A lone arginine stands among the acidic and hydrophobic side chains of a mostly helical site on our target, a SiaC family regulatory phosphoprotein domain-containing protein from Alphaproteobacteria. Facing it is a 63-residue minibinder with two helices joined by a loop.

Target sequence: MTNLNIVATSRTPKITFKTKAGTLLIEGESYPEDVTGFYDPVFAAVNDYLKSPDAKLDVDIKLIYFNSSSARALMELLDMMDAAGAEGARVSIRWYCDGDDDITREFAEDISADIEHISIDIFELTRDD

Starting binder: EDVIRRIAFMLLRYARFLSRLVERGRMSREEARAALREFLREQFEKYRDELEEELREGRRRRQ

Folding the sequences together gives this model.
Amino acid sequence: MTNLNIVATSRTPKITFKTKAGTLLIEGESYPEDVTGFYDPVFAAVNDYLKSPDAKLDVDIKLIYFNSSSARALMELLDMMDAAGAEGARVSIRWYCDGDDDITREFAEDISADIEHISIDIFELTRDD
Amino acid sequence: EDVIRRIAFMLLRYARFLSRLVERGRMSREEARAALREFLREQFEKYRDELEEELREGRRRRQ
């Protein structure tokens, strides 16, 4: 399994997928001009990773902003992970939401309420130090 | 129907998100309707083979 690293741009987040460690980090802002073109490689890499026996994946989502098409992509990604969890994959998600953006938090909460086989914990994207 | 149910759950969730954007003035109602239509089109294209197989098998095998 090969790592997936996508450098952030002004419209797309940084993607850091370390397959040996079993970690996926999505951070920055997401409003790509071609949401499918940007996220399809991420979907493929995660899907292939989660097909391995005893797959374990820790996910951090640190998106300051995402548009409606990115919200759709995230929803589809998390649904794919939940389906893999039904097959035995162990996925834990930490979703960091801006405390001032209740629409984003509510979206994450809606997804968390519907998933059945993986875990999602929602945190405020704040700096206490 | 696992595929149909999954699409329905995602549609409901996405519609709630879009509705909140409209309520907060971040998206027009027409833009939200267009986004929902595009979502459905893409889901049916993405899962076309699975959907056709489930409809054919489910209808013929269930009594």
């Amino acid at each position: 399994m090969t790592n997936l690293n996508i450098v952030a741009t002004s419209r797309t987040p940084k993607i850091t997928f370390k397959t040996k460690a079993g970690t996926l980090l999505i951070e920055g802002e997401s409003y790509p001009e071609d949401v499918t073109g940007f996220y399809d490689p991420v979907f493929a890499a995660v899907n292939d990773y989660l097909k391995s026996p005893d797959a374990k994946l820790d996910v951090d989502i640190k998106l300051i902003y995402f548009n409606s098409s990115s919200a759709r992509a995230l929803m589809e990604l998390l649904d794919m992970m939940d389906a893999a969890g039904a097959e035995g994959a162990r996925v834990s998600i930490r979703w960091y939401c801006d405390g001032d953006d209740d629409i984003t938090r509510e979206f994450a909460e809606d997804i968390s309420a519907d998933i059945e086989h993986i875990s999602i914990d929602i945190f405020e994207l704040t700096r206490d130090d | 129907e696992d595929v149909i149910r999954r699409i329905a759950f995602m549609l409901l969730r996405y519609a709630r998100f879009l509705s909140r954007l409209v309520e907060r003035g971040r998206m027009s109602r027409e833009e939200a309707r267009a986004a929902l239509r595009e979502f459905l089109r893409e889901q049916f294209e993405k899962y076309r083979d699975e959907l056709e197989e489930e409809l054919r098998e489910g209808r013929r095998r269930r009594q």

All structures and binding outcomes here are computed, and none has been checked by experiment. Each trial mutates the baseline, the best design so far. Mutations always belong to the binder, while residues numbered 65 and above belong to the target.

## Trial 1: R6K+R13A+E38P

The binder's Arg6 pairs with target Asp79, Arg13 lies against Met75 and Ile111 while pairing with Asp114, and Glu38 grazes Arg72. Does R6K+R13A+E38P improve the binder?

Result: It appears not; predicted binding is about the same. Lys6 keeps its salt bridge, but Ala13 makes little contact and Gln43 loses its hydrogen bond to Glu76. New contacts, Phe9 with Asp114 and Tyr47 with Asp79, may compensate.

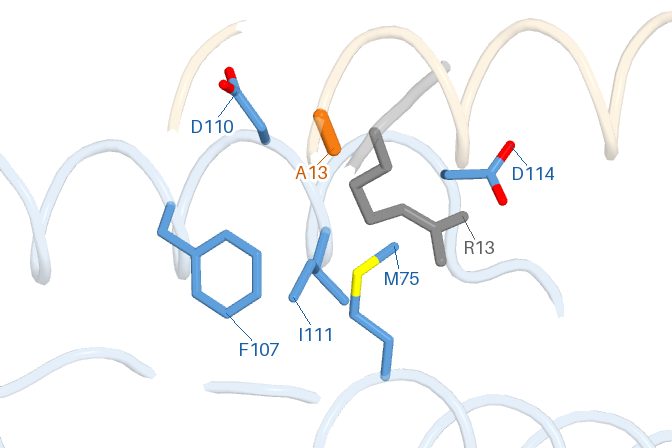
R13A, with the old side chain gray, the new one orange, and target residues including Met75, Ile111 and Asp114 blue. Here and below, any dashes link polar atoms that lie close in one sampled model; the text goes by what most predictions agree on, which may be fewer bonds.

## Trial 2: M10Y+R20E+R24L

On helix 1, Met10 touches target Met75, Glu76 and Asp79. Arg20 and Arg24 rest on Ile103, with Arg20 also bridging to Glu106 and Asp110. Would M10Y+R20E+R24L make a poorer binder?

Result: Yes, a far poorer one is predicted, with no reliable bound arrangement. Putting glutamate beside two target acids is a plausible cause.

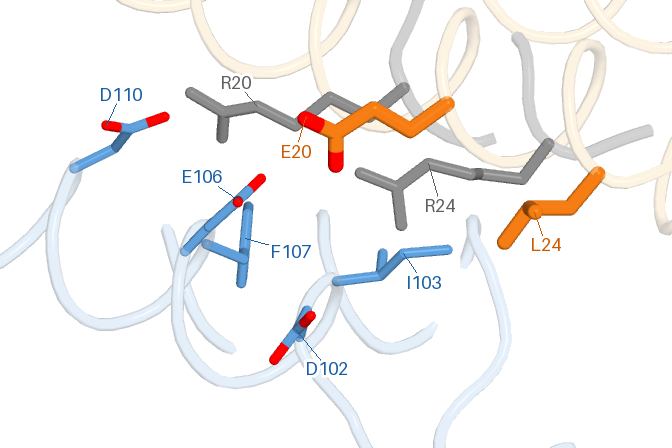
R20E+R24L near target Ile103, Glu106 and Asp110.

## Trial 3: L18K+E38Q

The binder's Leu18 only brushes target Ser68, as Glu38 does Arg72. Is the L18K+E38Q variant stronger or weaker than the baseline?

Result: Weaker, by prediction, and its placement is uncertain. Such faint contacts don't explain the loss, though a charge at position 18 might disturb the binder's own packing.

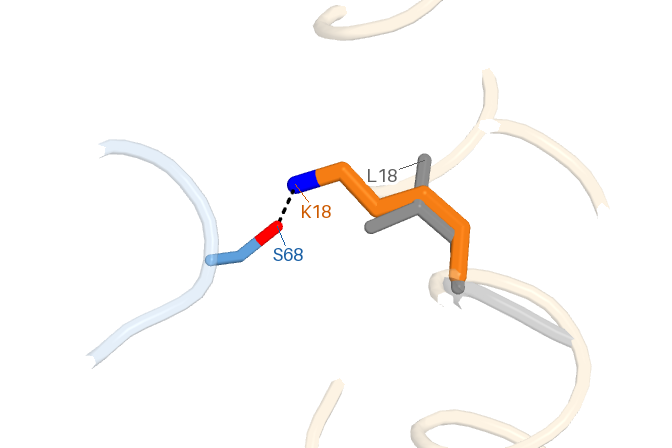
L18K beside target Ser68.

## Trial 4: R6K+R26H+M27W

In the binder's loop, Arg26 pairs with target Asp101 and touches Ile103, while Met27 skims Ser68. Arg6 pairs with Asp79. Is the binder improved by R6K+R26H+M27W?

Result: It appears not; predicted binding worsens, and no dependable complex emerges. Since R6K was tolerated in trial 1, the loop mutations are the likelier cause.

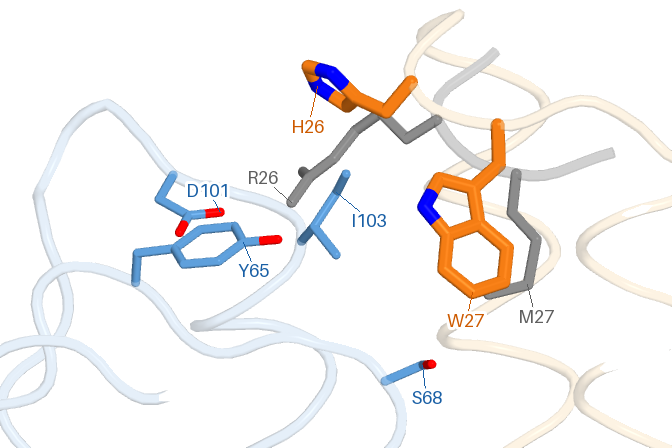
R26H+M27W with target Ser68, Asp101 and Ile103.

## Trial 5: L18P+R26N+E38Y

Suppose L18P+R26N+E38Y replaced the loop arginine that meets target Asp101 and Ile103, along with two residues in light contact with Ser68 and Arg72. Would the binder be poorer?

Result: Yes, much poorer in the prediction, with no clear position on the target. Proline lacks a backbone hydrogen bond donor and may disrupt helix 1, compounding the loss of Arg26.

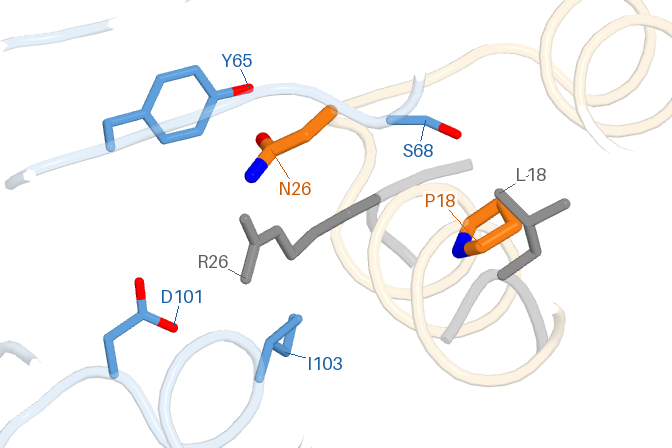
L18P+R26N near target Ser68, Asp101 and Ile103.

## Trial 6: L18K+R20L+R24E

Binder Leu18 lies near target Ser68, Arg20 and Arg24 cover Ile103, and Arg20 reaches Glu106 and Asp110. Which better describes L18K+R20L+R24E, stronger or weaker?

Result: Far weaker, as computed, and it cannot be placed with confidence. Removing two positive charges and adding a negative one probably suits this acidic patch badly, and L18K may contribute.

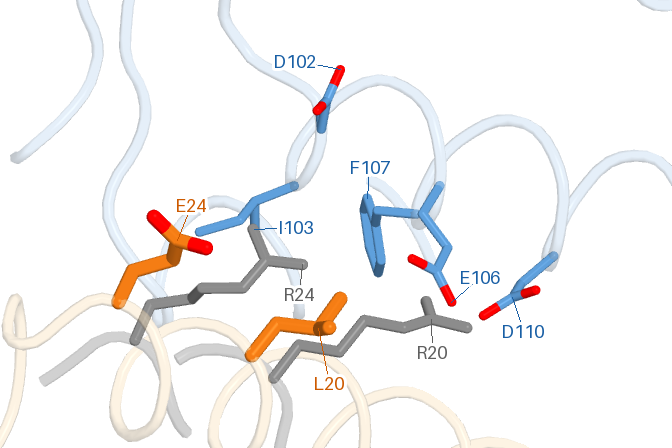
R20L+R24E facing target Ile103, Glu106 and Asp110.

## Trial 7: M10F+R13E

The binder's Met10 and Arg13 both lean on target Met75, and Arg13 forms a salt bridge with Asp114. Does M10F+R13E help?

Result: It appears not; modelled binding declines. Phe10 still meets Met75 and Asp79, but Glu13 sits close to Asp110 and Asp114, which likely repel it. The binder also loses Arg16's salt bridge to Asp110 and Gln43's hydrogen bond to Glu76.

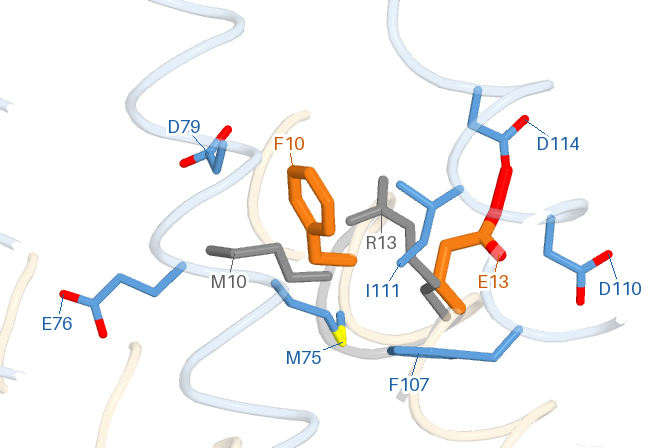
M10F+R13E with target Met75, Asp79, Asp110 and Asp114.

## Trial 8: M10L+L21Q+R26M

Binder Met10 covers target Met75, Glu76 and Asp79. Leu21 and Arg26 touch Ile103, and Arg26 pairs with Asp101. Would M10L+L21Q+R26M leave a poorer binder?

Result: Yes, a poorer one is expected. Leu10 retains Met75 and Asp79, and Gln21 stays on Ile103, but Met26 loses the salt bridge and scarcely reaches Ile103. That loss, or polar glutamine against a hydrophobic side chain, could be responsible.

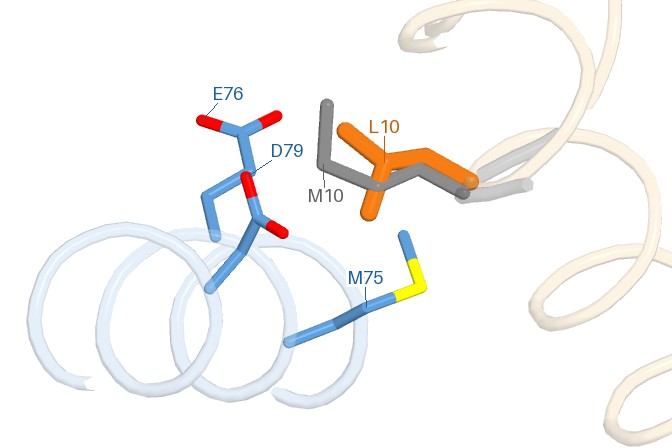
M10L beside target Met75, Glu76 and Asp79.

## Trial 9: R20F+F39Q

Binder Arg20 spans target Ile103, Glu106 and Asp110, while Phe39 on helix 2 rests against Arg72 and Met75. Is R20F+F39Q a stronger binder than the baseline, or a weaker one?

Result: A much weaker one is predicted, without a trustworthy bound structure. The pair probably sacrifices salt bridges on one helix and hydrophobic packing on the other.

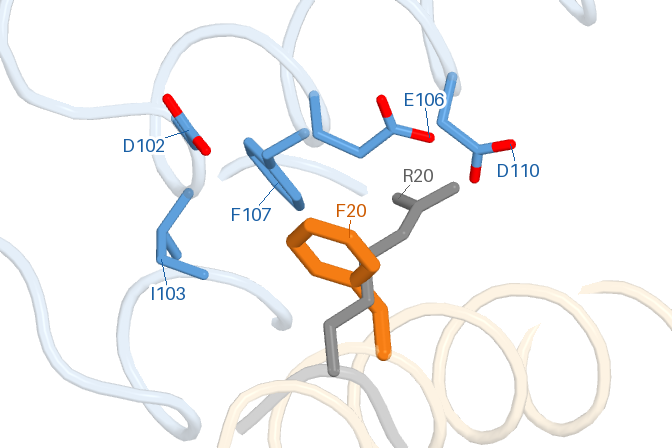
R20F near target Ile103, Glu106 and Asp110.

## Trial 10: F9R+M10L+E38R

On helix 1, Phe9 has no steady partner, while Met10 touches target Met75, Glu76 and Asp79. On helix 2, Glu38 grazes Arg72. Does F9R+M10L+E38R improve the binder?

Result: It appears so; predicted binding is better, and all three mutations enter the baseline. Arg9 pairs with Asp79, Leu10 sits against Met75 and Asp79, and Arg38 remains peripheral. Lys46 loses its salt bridge to Glu76. The new charge pair at position 9 is a plausible benefit, but its effect isn't isolated.

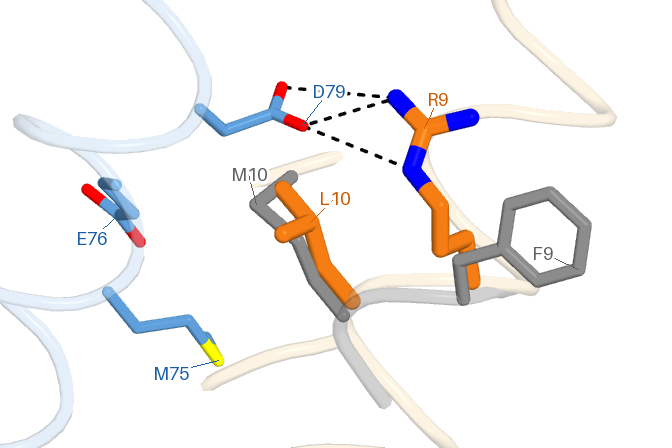
F9R+M10L with target Met75, Glu76 and Asp79.

## Trial 11: R9H+L10K

Binder Arg9 now pairs with target Asp79, and Leu10 covers Met75 and Asp79. Suppose R9H+L10K were present. Would the binder be poorer?

Result: Yes, according to the prediction. His9 makes no lasting contact, Lys10 pairs with Glu76, and Arg13 replaces Arg6 at Asp79. The new salt bridges apparently cannot repay the lost ones and the lost leucine packing.

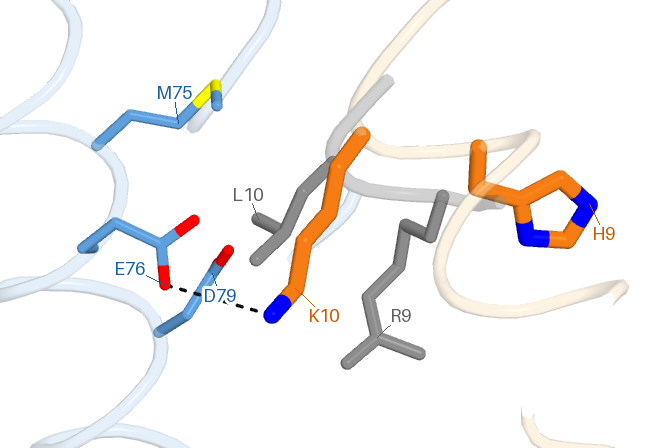
R9H+L10K near target Met75, Glu76 and Asp79.

## Trial 12: F17W+E42W+Q43K

The binder's Phe17 nestles among target Phe66, Ser68, Ala71, Ile103 and Phe107. On helix 2, Glu42 pairs with Arg72 and Gln43 hydrogen-bonds to Glu76. Is F17W+E42W+Q43K stronger or weaker?

Result: Far weaker in predicted binding. Trp17 keeps most of the old contacts, and Trp42 and Lys43 both meet Glu76, but the Arg72 salt bridge disappears. Arg13, Arg20 and Phe39 also lose some packing, perhaps because the bulky tryptophans shift the binder.

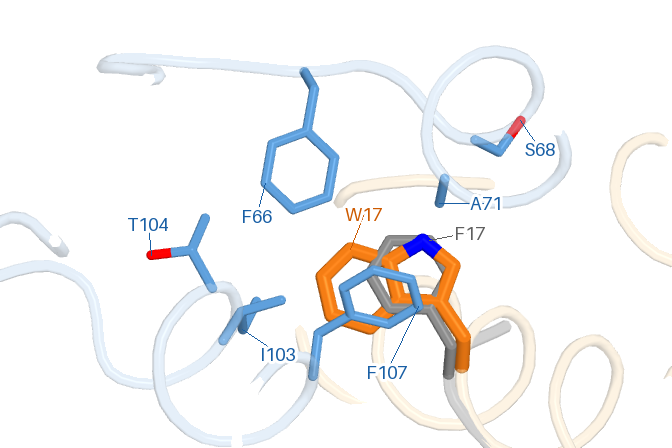
F17W among target Phe66, Ala71, Ile103 and Phe107.

## Trial 13: R24H+F44I

Binder Arg24 lies against target Ile103, while Phe44 on helix 2 has no consistent target contact. Is R24H+F44I an improvement?

Result: It appears not; computed binding is essentially unchanged, and the baseline stays. His24 still touches Ile103, suggesting that this contact does not require arginine.

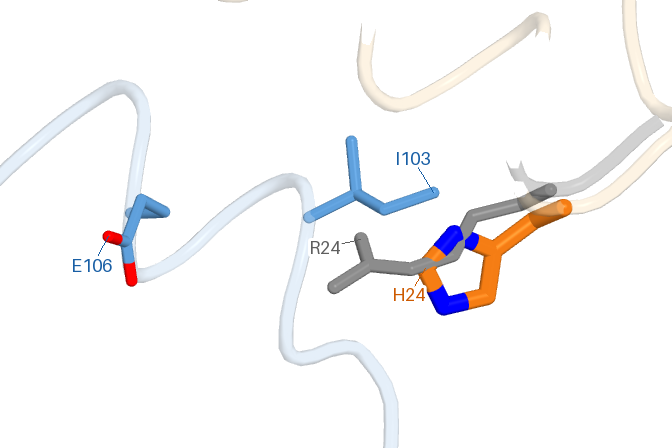
R24H beside target Ile103 and Glu106.

## Trial 14: L10M+R20I+R24E

Binder Leu10 meets target Met75 and Asp79. Arg20 and Arg24 share Ile103, and Arg20 pairs with Glu106 and Asp110. Would L10M+R20I+R24E make the binder poorer?

Result: Yes, far poorer as modelled. Met10 keeps leucine's contacts, and Ile20 and Glu24 still touch Ile103. However, position 20's salt bridges vanish, as does Arg26's to Asp101, so packing alone seems insufficient here.

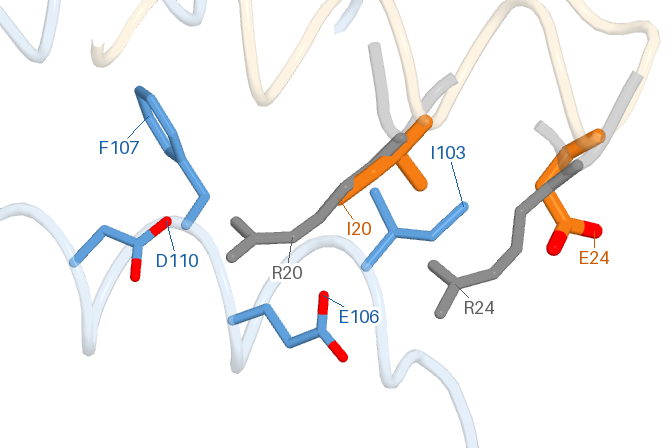
R20I+R24E with target Ile103, Glu106 and Asp110.

## Trial 15: R6E+R26H+E42F

The binder's Arg6, Arg26 and Glu42 form salt bridges with target Asp79, Asp101 and Arg72, respectively. Which describes R6E+R26H+E42F, stronger or weaker?

Result: Much weaker, by prediction. Glu6 has no steady partner, His26 only brushes Ile103, and Phe42 rests on Glu76. Losing charge pairs across the interface probably explains the drop.

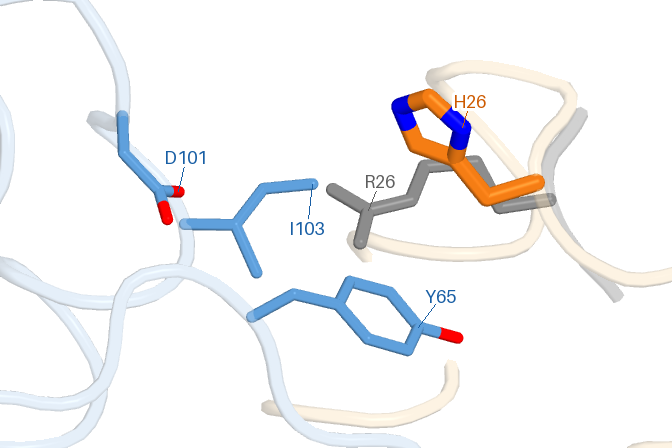
R26H near target Tyr65, Asp101 and Ile103.

## Trial 16: R26Y+M27W+K46E

In the loop, Arg26 meets target Asp101 and Ile103, and Met27 skims Ser68. Lys46 on helix 2 now lacks a regular partner. Does R26Y+M27W+K46E improve the binder?

Result: It appears not; predicted binding falls sharply. Tyr26 lies on Ile103 and Trp27 on Ser68, but the Asp101 salt bridge goes and Arg20 slips off Ile103. A less positive binder may also be less attracted to this acidic site.

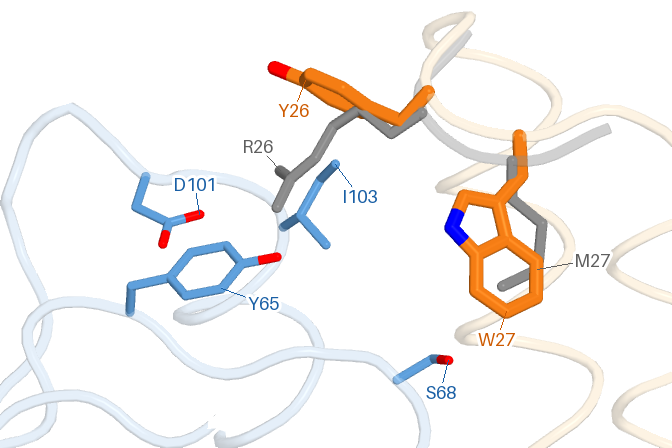
R26Y+M27W with target Ser68, Asp101 and Ile103.

## Trial 17: R13L+R62V

Binder Arg13 touches target Met75 and Ile111 and pairs with Asp114. Arg62, at the end of helix 2, makes no steady contact. Would R13L+R62V give a poorer binder?

Result: No, a far better one is predicted, and both mutations join the baseline. Leu13 fits against Met75, Asp110 and Asp114, while Arg9 gains a salt bridge to Asp114. Leucine may supply compact packing as Arg9 takes over the charge pairing, although a contribution from R62V cannot be excluded.

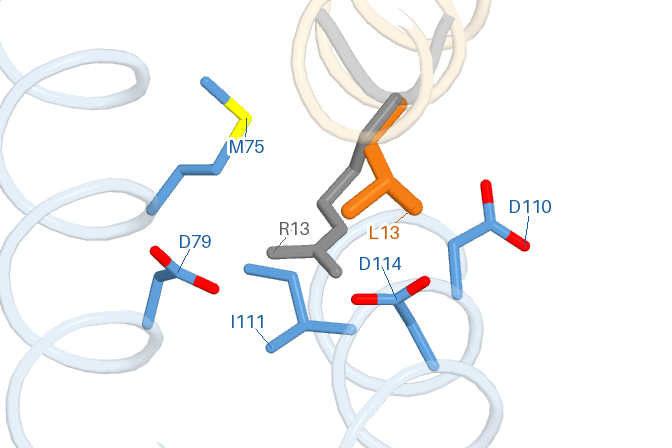
R13L among target Met75, Asp110, Ile111 and Asp114.

## Trial 18: R20Y+R24E+M27D

Binder Arg20 pairs with target Glu106 and Asp110 and shares Ile103 with Arg24, while Met27 grazes Ser68. Is R20Y+R24E+M27D stronger or weaker than the baseline?

Result: Far weaker, as computed. Tyr20 and Glu24 keep touching Ile103, and Asp27 stays marginal. Leu13 gains packing, but position 20's salt bridges are gone, and Arg9 and Leu10 lose contacts with Asp79. A poor charge match is again the likely reason.

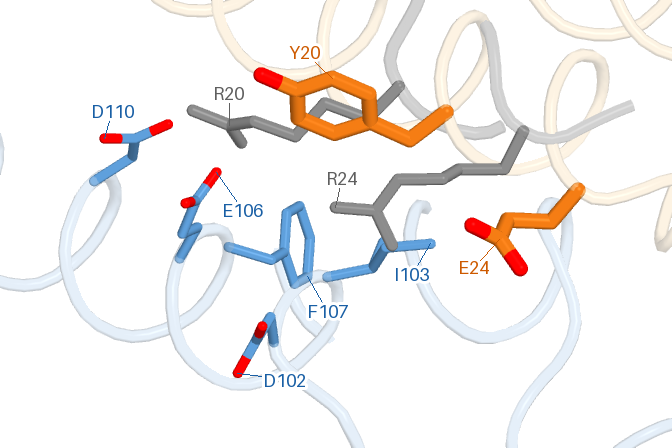
R20Y+R24E facing target Ile103, Glu106 and Asp110.

## What this target wants

The best design carries F9R+M10L+E38R from trial 10 and R13L+R62V from trial 17. It is predicted to bind far better than the start, with a confidently modelled interface.

Final binder: EDVIRRIARLLLLYARFLSRLVERGRMSREEARAALRRFLREQFEKYRDELEEELREGRRRVQ

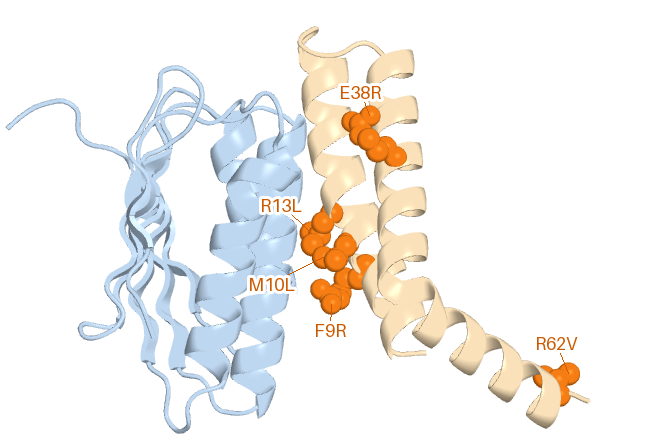
The final complex, with the target pale blue, the binder pale orange and side chains that differ from the start as orange spheres.

The predictions favor a hydrophobic center. The binder's Leu10, Leu13, Tyr14 and Phe39 gather around target Met75, with Tyr14 also hydrogen-bonding to the backbone of Ser68. Phe17 sits among Phe66, Ala71, Ile103 and Phe107, and Leu21 covers Ile103, as can either arginine or histidine at position 24.

Around that center, they favor complementary polar groups: a positive residue at binder position 6 for target Asp79, Arg9 for Asp79 and Asp114, Arg16 for Asp110, and Arg20 for Glu106 and Asp110. On helix 2, Glu42 answers the target's Arg72 and Gln43 hydrogen-bonds to Glu76. Every variant lacking Arg20 fares far worse. Those lacking Arg26 also decline, though in the final model it keeps only its Ile103 contact.

Because the mutations come in groups, these preferences are inferences. With that caution, the predictions favor keeping Arg20, Arg26 and Glu42, and avoiding acids at binder positions 13, 20 and 24, lysine at 10, and lysine or proline at 18.